Side-chain changes in a minibinder against a bacterial DNA-binding protein

The site on this bacterial DNA-binding protein poses a problem of mixed chemistry. Acidic side chains on a helix and nearby loops lie beside strands bearing aliphatic, aromatic and basic groups, so a binder must cover nonpolar surface without burying charges unpaired. The starting design is a helical minibinder of 65 residues. All structures and binding effects described here come from computation, not experiment.

Target: MAIIREVKAAKLLMGKLAHGADLLEEITKICVDHDIYLGRVEALGAVKKARLGYYNQHVQEYHFYDLNQTLEITTLTGNISIKDGVPVVHAHITLSDKDGHAYGGHLAPGTIIFACEVVIQVLNGPMFERGLDQETGLPLWKMNE

Starting binder: NIPRLRREVKRLKRKIRRLEKKYPPDNPLLMKTKRDLGHTMLALGREVIKAEPPNIDLLTFIASQ

A model of the two together, with the target as the first chain:
């Protein structure tokens, strides 16, 4: 059964991320620096290279792939929640090459920004704390509270 | 280095727990301590990824700390 909690929009932040920075780390650092503990994120731009994750549901493990080429960021979408006072950015990304082939997956450290413009919607609401979900093996929101 | 950063994470988490018992969520010292933890966790994640080329998802790493 789905577990849903109401949240409210607080503010929007828009910005340009640093050339050469790690994409996931840069967004996480913004969340730390701006005290963002609940929100959503969108972004577009380009990367110098990428590292993507795929969750193997059978063995319940992440497998990672390196894309050592320049790529367009056509979609980045994610949420911002918390674990023990630390902002946690969970994002998926779709990237495209010069021929229009698309690659997508879980955003991992190792994805390096060429240019990136971001929107972060800060939300107010109950705490969405991450923890181990026994059914999936993933660090999902513990919604029993 | 990794052992030092792990100790600092533990210290900051203990401090946050103490401050949360005394102060509201918007207390400046509590907020600063949370930012310090965030920066320390980012630094720890960078060192772990360097030392062990990653099969580690950063979300999973942070969530397991």
């Amino acid at each position: 059964m789905a577990i849903i909690r109401e949240v409210k929009a607080a503010k929007l932040l828009m910005g340009k991320l640093a050339h050469g920075a790690d994409l996931l780390e840069e967004i996480t650092k913004i969340c730390v620096d701006h005290d963002i503990y609940l929100g959503r994120v969108e972004a577009l731009g380009a990367v110098k290279k990428a590292r993507l994750g795929y969750y193997n549901q059978h063995v319940q493990e992440y497998h990672f792939y390196d894309l050592n080429q320049t790529l367009e960021i056509t979609t980045l979408t994610g949420n911002i929640s918390i674990k023990d006072g630390v902002p946690v950015v969970h994002a998926h990304i779709t990237l495209s090459d010069k021929d229009g082939h698309a690659y997508g997956g879980h955003l991992a450290p190792g994805t390096i920004i060429f240019a990136c413009e971001v929107v972060i919607q800060v939300l107010n609401g109950p705490m969405f704390e991450r923890g181990l979900d026994q059914e999936t093996g993933l660090p999902l929101w513990k919604m029993n509270e | 280095n990794i052992p030092r950063l792990r100790r600092e994470v533990k210290r900051l988490k203990r401090k946050i727990r103490r401050l949360e018992k005394k102060y509201p969520p918007d207390n400046p010292l509590l907020m600063k301590t949370k930012r310090d933890l965030g920066h320390t966790m980012l630094a720890l994640g960078r060192e772990v990824i360097k030392a062990e080329p990653p099969n580690i998802d950063l979300l999973t790493f942070i969530a397991s700390q």

Each candidate is made from the best design so far and compared with it. Changed residues belong to the binder, and the partners they touch belong to the target.

Candidate 1. Leu59→Ile/Ala63→Val alters helix 3, where Leu59 rests on Val88, His90, Arg130 and Pro139, and Ala63 on Pro139. Predicted affinity improves, and both changes are carried forward. Ile59 keeps all its predecessor's partners except Arg130, while Val63 reaches Arg130, Gly131 and Pro139. The branched pair may fill this surface more closely, although neither change can be credited alone.

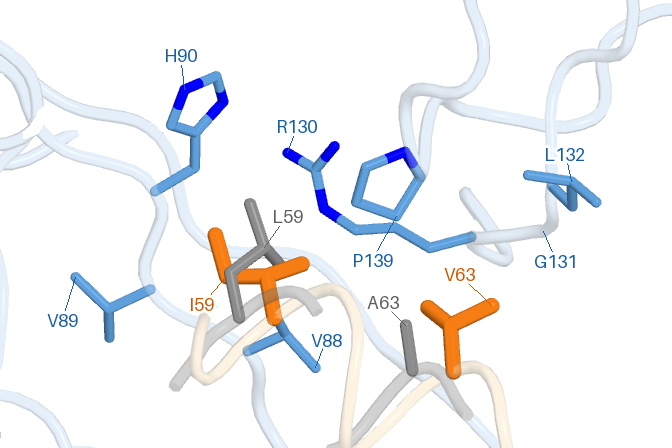
Leu59→Ile/Ala63→Val near target Val88, His90, Arg130, Gly131 and Pro139, with old side chains gray, new ones orange and target residues blue. Each close-up shows one of several predicted models, with close polar atoms joined by dashes; the text follows the consensus of the predictions, so the two can differ.

Candidate 2. Lys34→Leu replaces a helix 2 residue that only grazes Tyr37 and Gly85. Computed binding comes out about equal, and Lys34 stays. The leucine lies against Gly85, but this small loop contact apparently adds little.

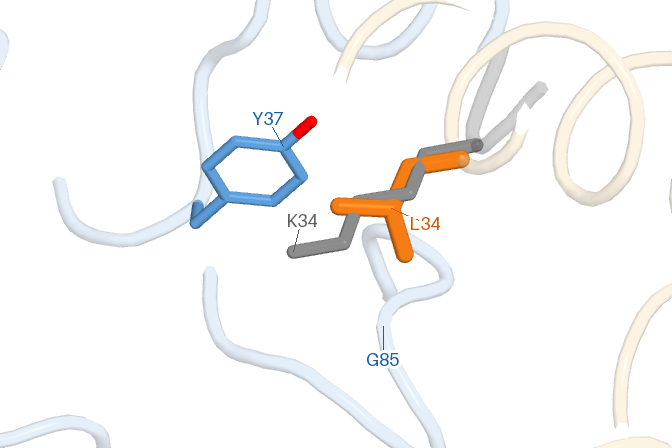
Lys34→Leu with target Tyr37 and Gly85.

Candidate 3. Asp57→Thr affects the loop before helix 3, where the aspartate lies against Tyr62 and His106 and hydrogen-bonds to the latter. The swap is expected to leave a weaker binder and is dropped. Thr57 finds no lasting partner, the binder shifts, and its Ile59 leaves Val88 and His90. A neutral hydroxyl seems a poor substitute for the carboxylate.

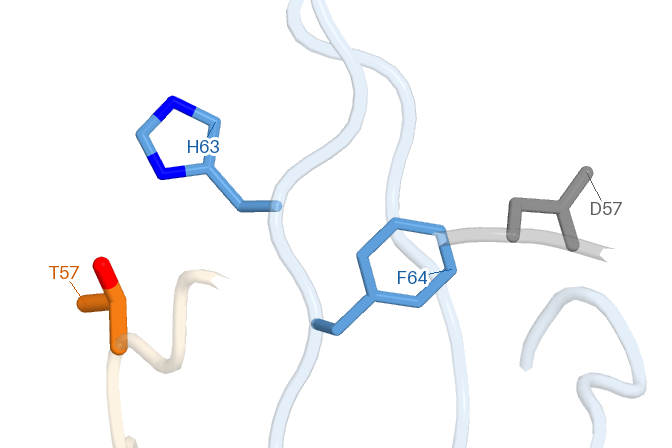
Asp57→Thr near target His63 and Phe64, with the old binder laid onto the new pose.

Candidate 4. Pro54→His changes a loop residue whose backbone hydrogen-bonds to Arg51. It seems inconsequential for predicted binding, and Pro54 is retained. His54 hardly meets Arg51, but in a shifted pose the binder's Pro53 supplies the backbone bond instead. Gains and losses elsewhere may cancel.

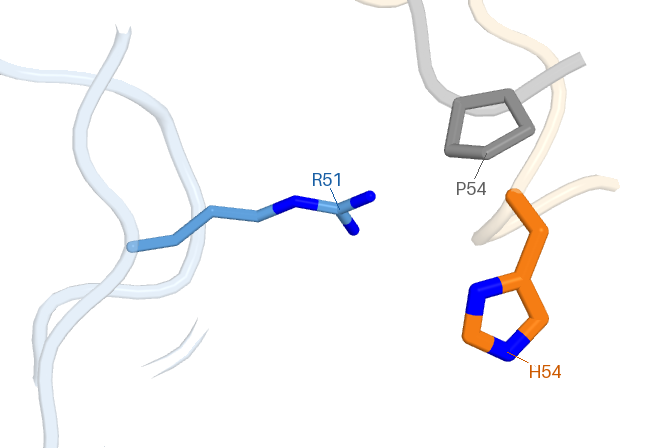
Pro54→His with target Arg51.

Candidate 5. Arg35→Leu/Ile56→Glu replaces a helix 2 arginine that contacts Val32 and Asp33 and forms a salt bridge with Asp35, along with a loop isoleucine that brushes Phe64. Predicted affinity falls sharply, and the pair is discarded. No reliable pose emerges. Removing a positive charge and adding a negative one plausibly suits this acidic site badly, but the two effects cannot be separated.

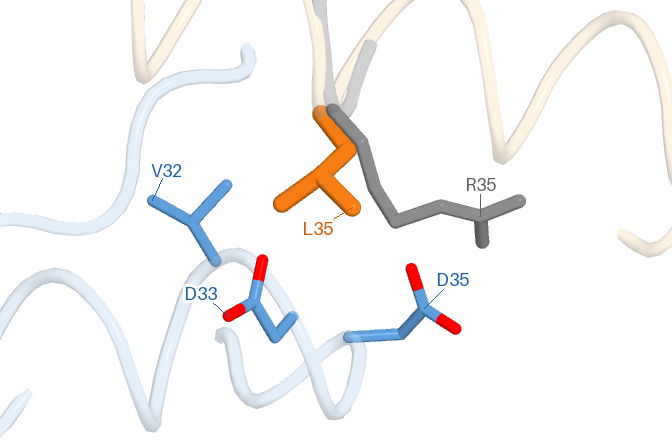
Arg35→Leu near target Val32, Asp33 and Asp35, with the variant laid onto the earlier design's pose.

Candidate 6. Asp57→Ile puts a hydrocarbon in place of the loop carboxylate that meets Tyr62 and His106. Modelled binding comes out weaker, so Asp57 remains. Ile57 only skims Phe64, and the binder moves, breaking the salt bridge from its Lys13 to target Asp84. As with threonine, losing the His106 hydrogen bond probably loosens the placement.

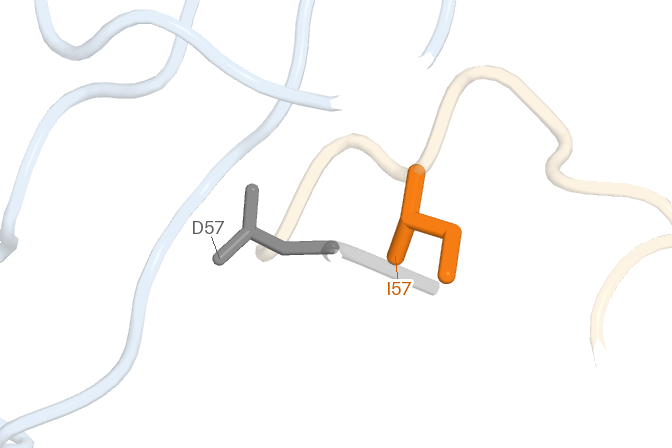
Asp57→Ile, with the old binder laid onto the new pose and no target residue close enough to draw.

Candidate 7. Asn55→Phe/Ile62→Gln changes a loop residue at the fringe of Tyr62, His63 and Phe64, and a helix 3 residue resting on Lys83. The result is predicted to be a weaker binder and is set aside. Phe55 makes only glancing contact with Arg51 and Phe64, as does Gln62 with Pro139. Lost nonpolar packing at position 62 could be responsible, though either change may contribute.

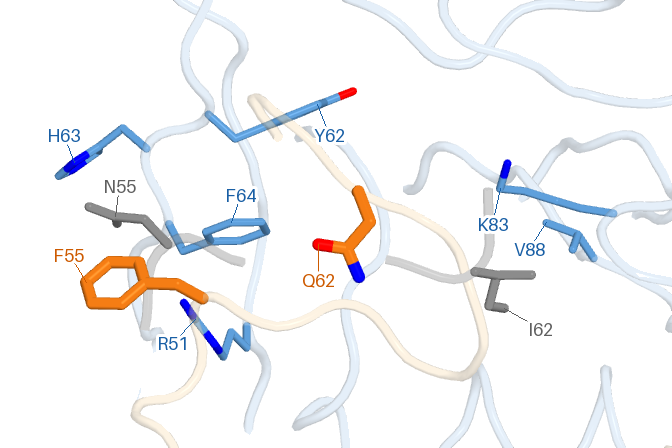
Asn55→Phe/Ile62→Gln with target Arg51, Tyr62, His63, Phe64, Lys83 and Val88.

Candidate 8. Met41→Ile alters a helix 2 residue lying on Val86. The change appears unfavorable to computed binding and is not kept. Ile41 still touches Val86, but the pose shifts and the binder's Asp57 loses Tyr62 and its bond to His106. Flexible methionine may fit where a rigid, β-branched side chain forces the helix to adjust.

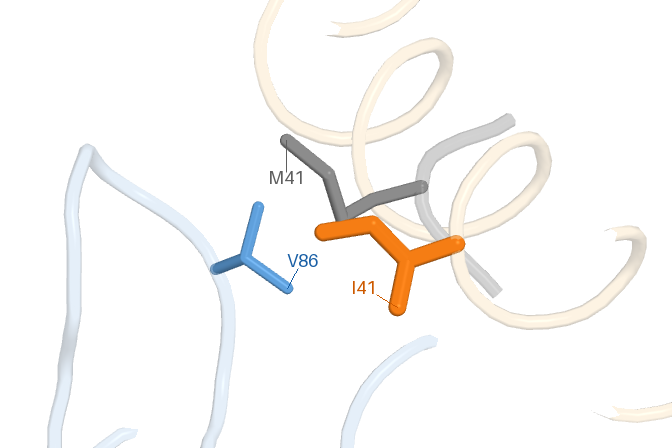
Met41→Ile with target Val86.

Candidate 9. Ile49→Phe enlarges a helix 2 residue that by now scarcely reaches Pro109. Predicted affinity improves, and Phe49 joins the best design so far. The ring settles on Pro109, while binder Leu58 and Ile62 regain target Leu24 and Val88, respectively. Aromatic faces pack well against proline, and the longer side chain probably closes a gap.

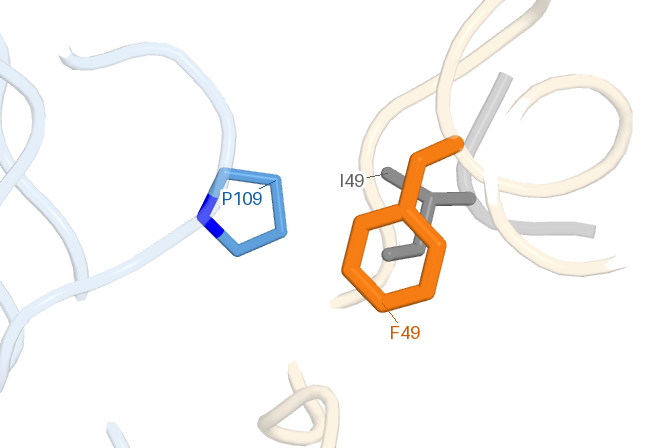
Ile49→Phe with target Pro109.

Candidate 10. Ile56→Leu exchanges isomers at a loop position in slight contact with Phe64. Binding is computed to be weaker, and Ile56 stays. Leu56 remains at the margin of Arg51 and Phe64, while binder Asp57 loses Tyr62 and binder Val63 loses Arg130 and Gly131. The local contacts do not explain these wider losses.

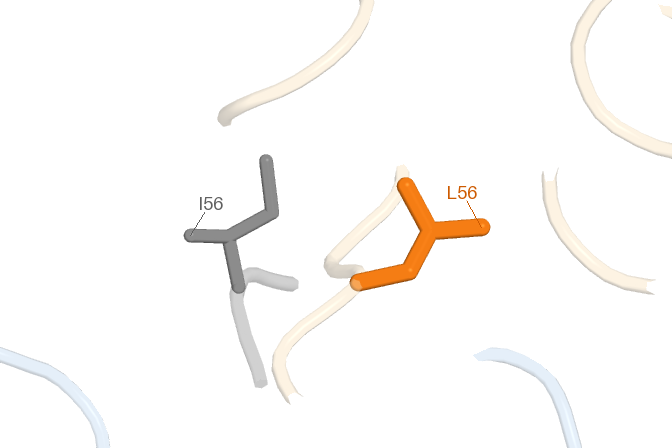
Ile56→Leu, with the old binder laid onto the new pose and no target residue within drawing range.

Candidate 11. Met31→Arg introduces a charge on helix 2, where methionine lies against Asp35. The swap is expected to give a stronger binder and is adopted. Arg31 only lightly touches Asp35 and Tyr37, so direct contacts do not account for the gain. Longer-range attraction to the acidic patch is a plausible cause.

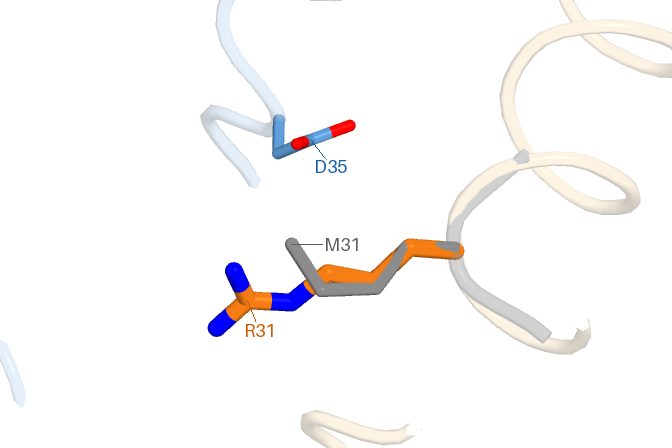
Met31→Arg with target Asp35.

Candidate 12. Asp57→Lys reverses the charge of the loop residue that engages Tyr62 and His106. It seems strongly unfavorable to predicted binding and is rejected. Lys57 holds no stable contact, and the displaced binder loses its Lys13 salt bridge to target Asp84. Together with the threonine and isoleucine results, this suggests a need for a short, acidic hydrogen-bond acceptor.

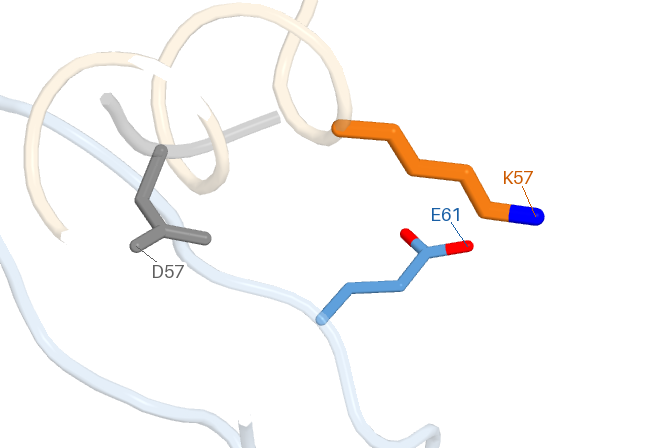
Asp57→Lys near target Glu61, with the old binder laid onto the new pose.

Candidate 13. Leu37→Ser/Ile56→Val shrinks a helix 2 residue resting on Val86 and the loop residue that grazes Phe64. Predicted affinity is essentially unchanged, and neither change is taken up. Ser37 largely withdraws from Val86, and Val56 stays peripheral to Phe64. The leucine contact may be dispensable because binder Met41 also covers Val86, unless the two changes offset each other.

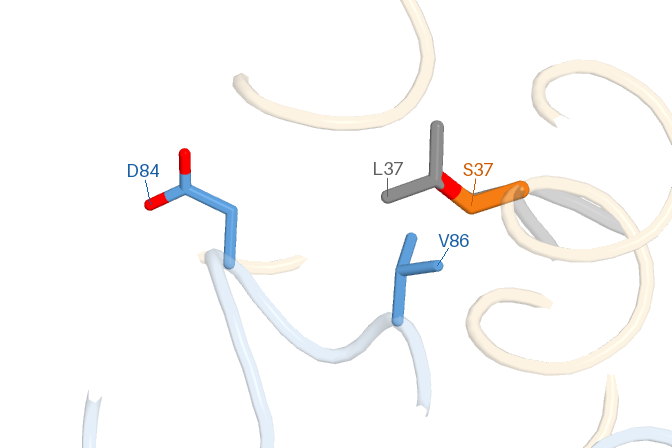
Leu37→Ser with target Asp84 and Val86.

Candidate 14. Lys13→Ile/Ile59→Leu replaces the helix 1 lysine that pairs with Asp84 and the helix 3 isoleucine seated on Val88, His90 and Pro139. Modelled binding comes out much weaker, and both are dropped. The pose changes: Ile13 still touches Asp84, binder Arg17 takes over the salt bridge, and Leu59 moves to Arg51 and Phe64. Leucine occupied the original seat in the starting design, so the loss of Lys13 may help drive the move, but it is not tested alone.

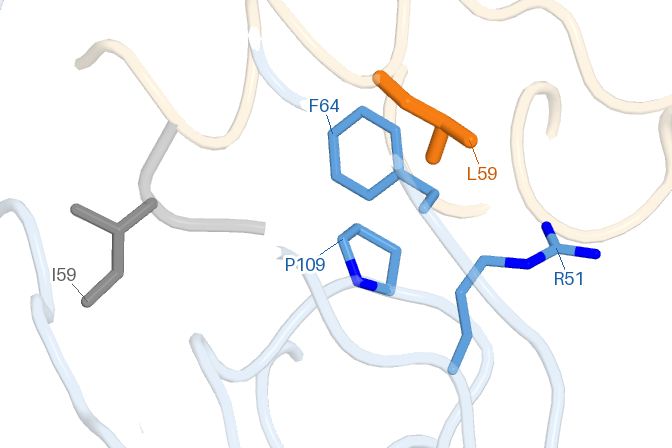
Ile59→Leu near target Arg51, Phe64 and Pro109, with the old binder laid onto the new pose.

Candidate 15. Arg31→Phe replaces the helix 2 arginine at the edge of Asp35 and Tyr37. The swap is predicted to leave a far weaker binder, so Arg31 is retained. Phe31 packs against Asp35, yet offers the carboxylate no countercharge. With both methionine and phenylalanine trailing arginine, charge appears to matter more here than close contact.

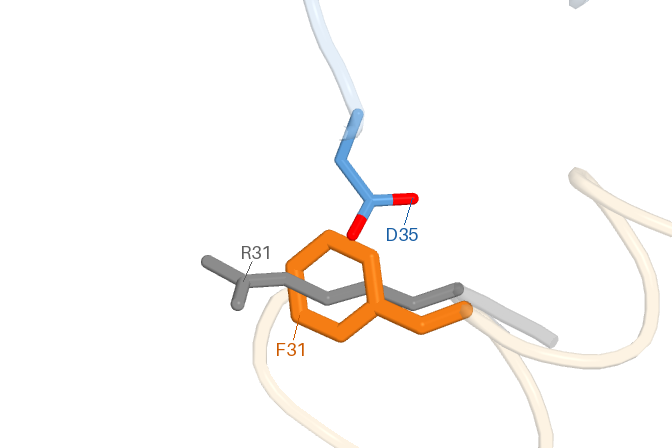
Arg31→Phe with target Asp35.

Candidate 16. His39→Phe/Leu42→Phe alters the face of helix 2, where His39 touches Val32 and hydrogen-bonds to Asp33, and Leu42 lies on Thr28 and Lys29. The pair appears highly unfavorable to computed binding and is discarded. The complex cannot be placed with confidence. Crowding against the target helix, loss of the hydrogen bond, or both could be at fault.

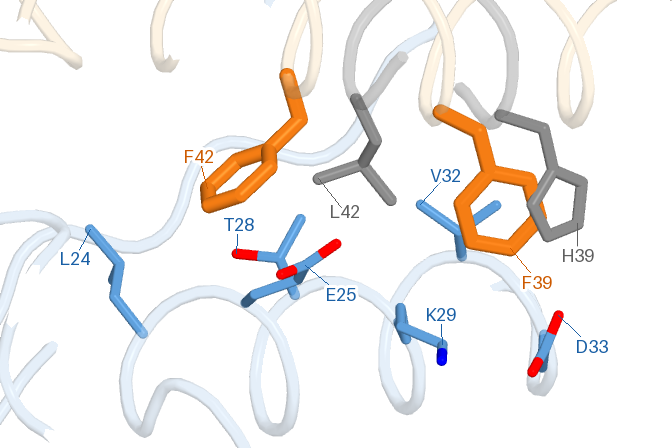
His39→Phe/Leu42→Phe with target Leu24, Glu25, Thr28, Lys29, Val32 and Asp33.

Candidate 17. Arg46→His/Asn55→Gln changes the helix 2 arginine that forms a salt bridge with Glu25 and a loop residue bordering Tyr62 and Phe64. Predicted affinity is reduced, and the pair is not kept. His46 touches and hydrogen-bonds to Glu25, while Gln55 remains marginal. A mostly neutral histidine probably cannot match the ion pair, although an effect of Gln55 is not excluded.

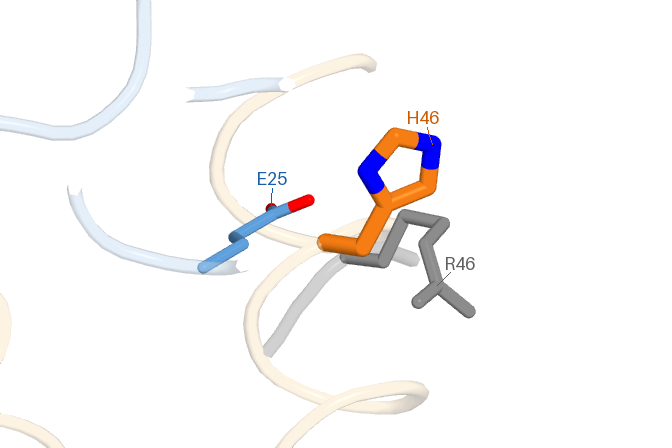
Arg46→His with target Glu25.

Candidate 18. Ile59→Asp places a carboxylate on helix 3, where isoleucine covers Val88, His90 and Pro139. Binding is predicted to be much weaker, and Ile59 stays. Asp59 keeps no steady partner, and the binder shifts, losing the bonds from its Lys13 and Asp57 to target Asp84 and His106. The cost of burying a charge on this largely nonpolar patch is the likely reason.

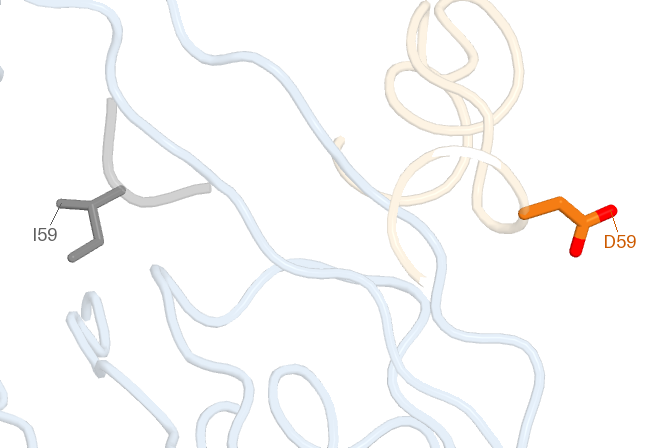
Ile59→Asp, with the old binder laid onto the new pose and no target residue near enough to show.

Candidate 19. Ile56→Phe puts an aromatic ring at the loop position that just brushes Phe64. The swap is expected to yield a stronger binder and is adopted. Phe56 packs on Pro109 and hydrogen-bonds through its backbone to Arg51, while binder Phe49 extends to target Arg51 and Gly110. Since leucine gave no such gain, the ring's reach and shape probably matter more than hydrophobicity alone.

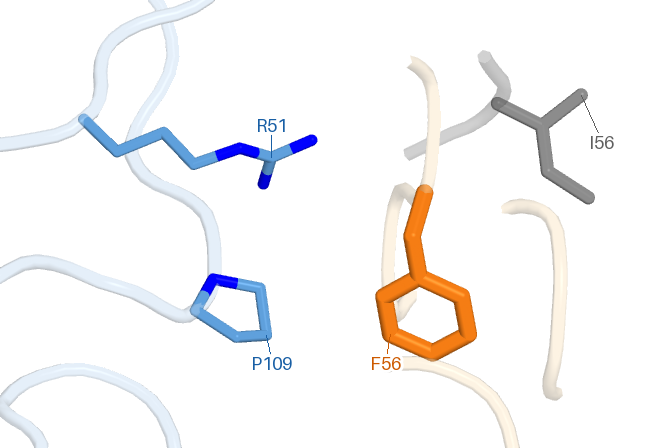
Ile56→Phe near target Arg51 and Pro109, with the old binder laid onto the new pose.

The best design overall is candidate 19, which carries Met31→Arg/Ile49→Phe/Ile56→Phe/Leu59→Ile/Ala63→Val. Its predicted binding is far stronger than that of the starting design, and its interface is modelled with confidence, now including a salt bridge from binder Arg31 to target Asp35.

Final binder: NIPRLRREVKRLKRKIRRLEKKYPPDNPLLRKTKRDLGHTMLALGREVFKAEPPNFDLITFIVSQ

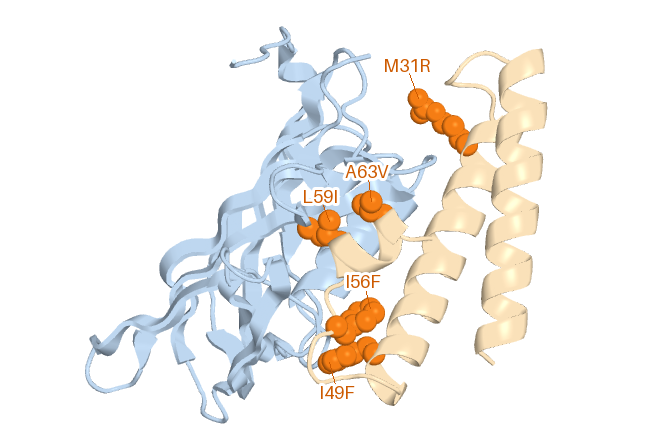
The whole final complex, with the target pale blue, the binder pale orange and side chains that differ from the start as orange spheres.

The predictions favor a binder that meets the target's acids with basic side chains: Arg31 and Arg35 at Asp35, Arg46 at Glu25, and Lys13 at Asp84. Of these, only position 31 is tested in isolation. They also favor binder Asp57 as the partner of target His106, and aromatic rings at binder positions 49 and 56 around target Pro109. Aliphatic residues at binder positions 59, 62 and 63 suit the patch around target Val88, His90 and Pro139, and flexible Met41 suits target Val86. Binder positions 34 and 54, and perhaps 37, appear more tolerant. The predictions argue against replacing Asp57, putting an acid at position 59, branching position 41, placing phenylalanines at both 39 and 42, or trading a charge that faces a target acid for nonpolar bulk.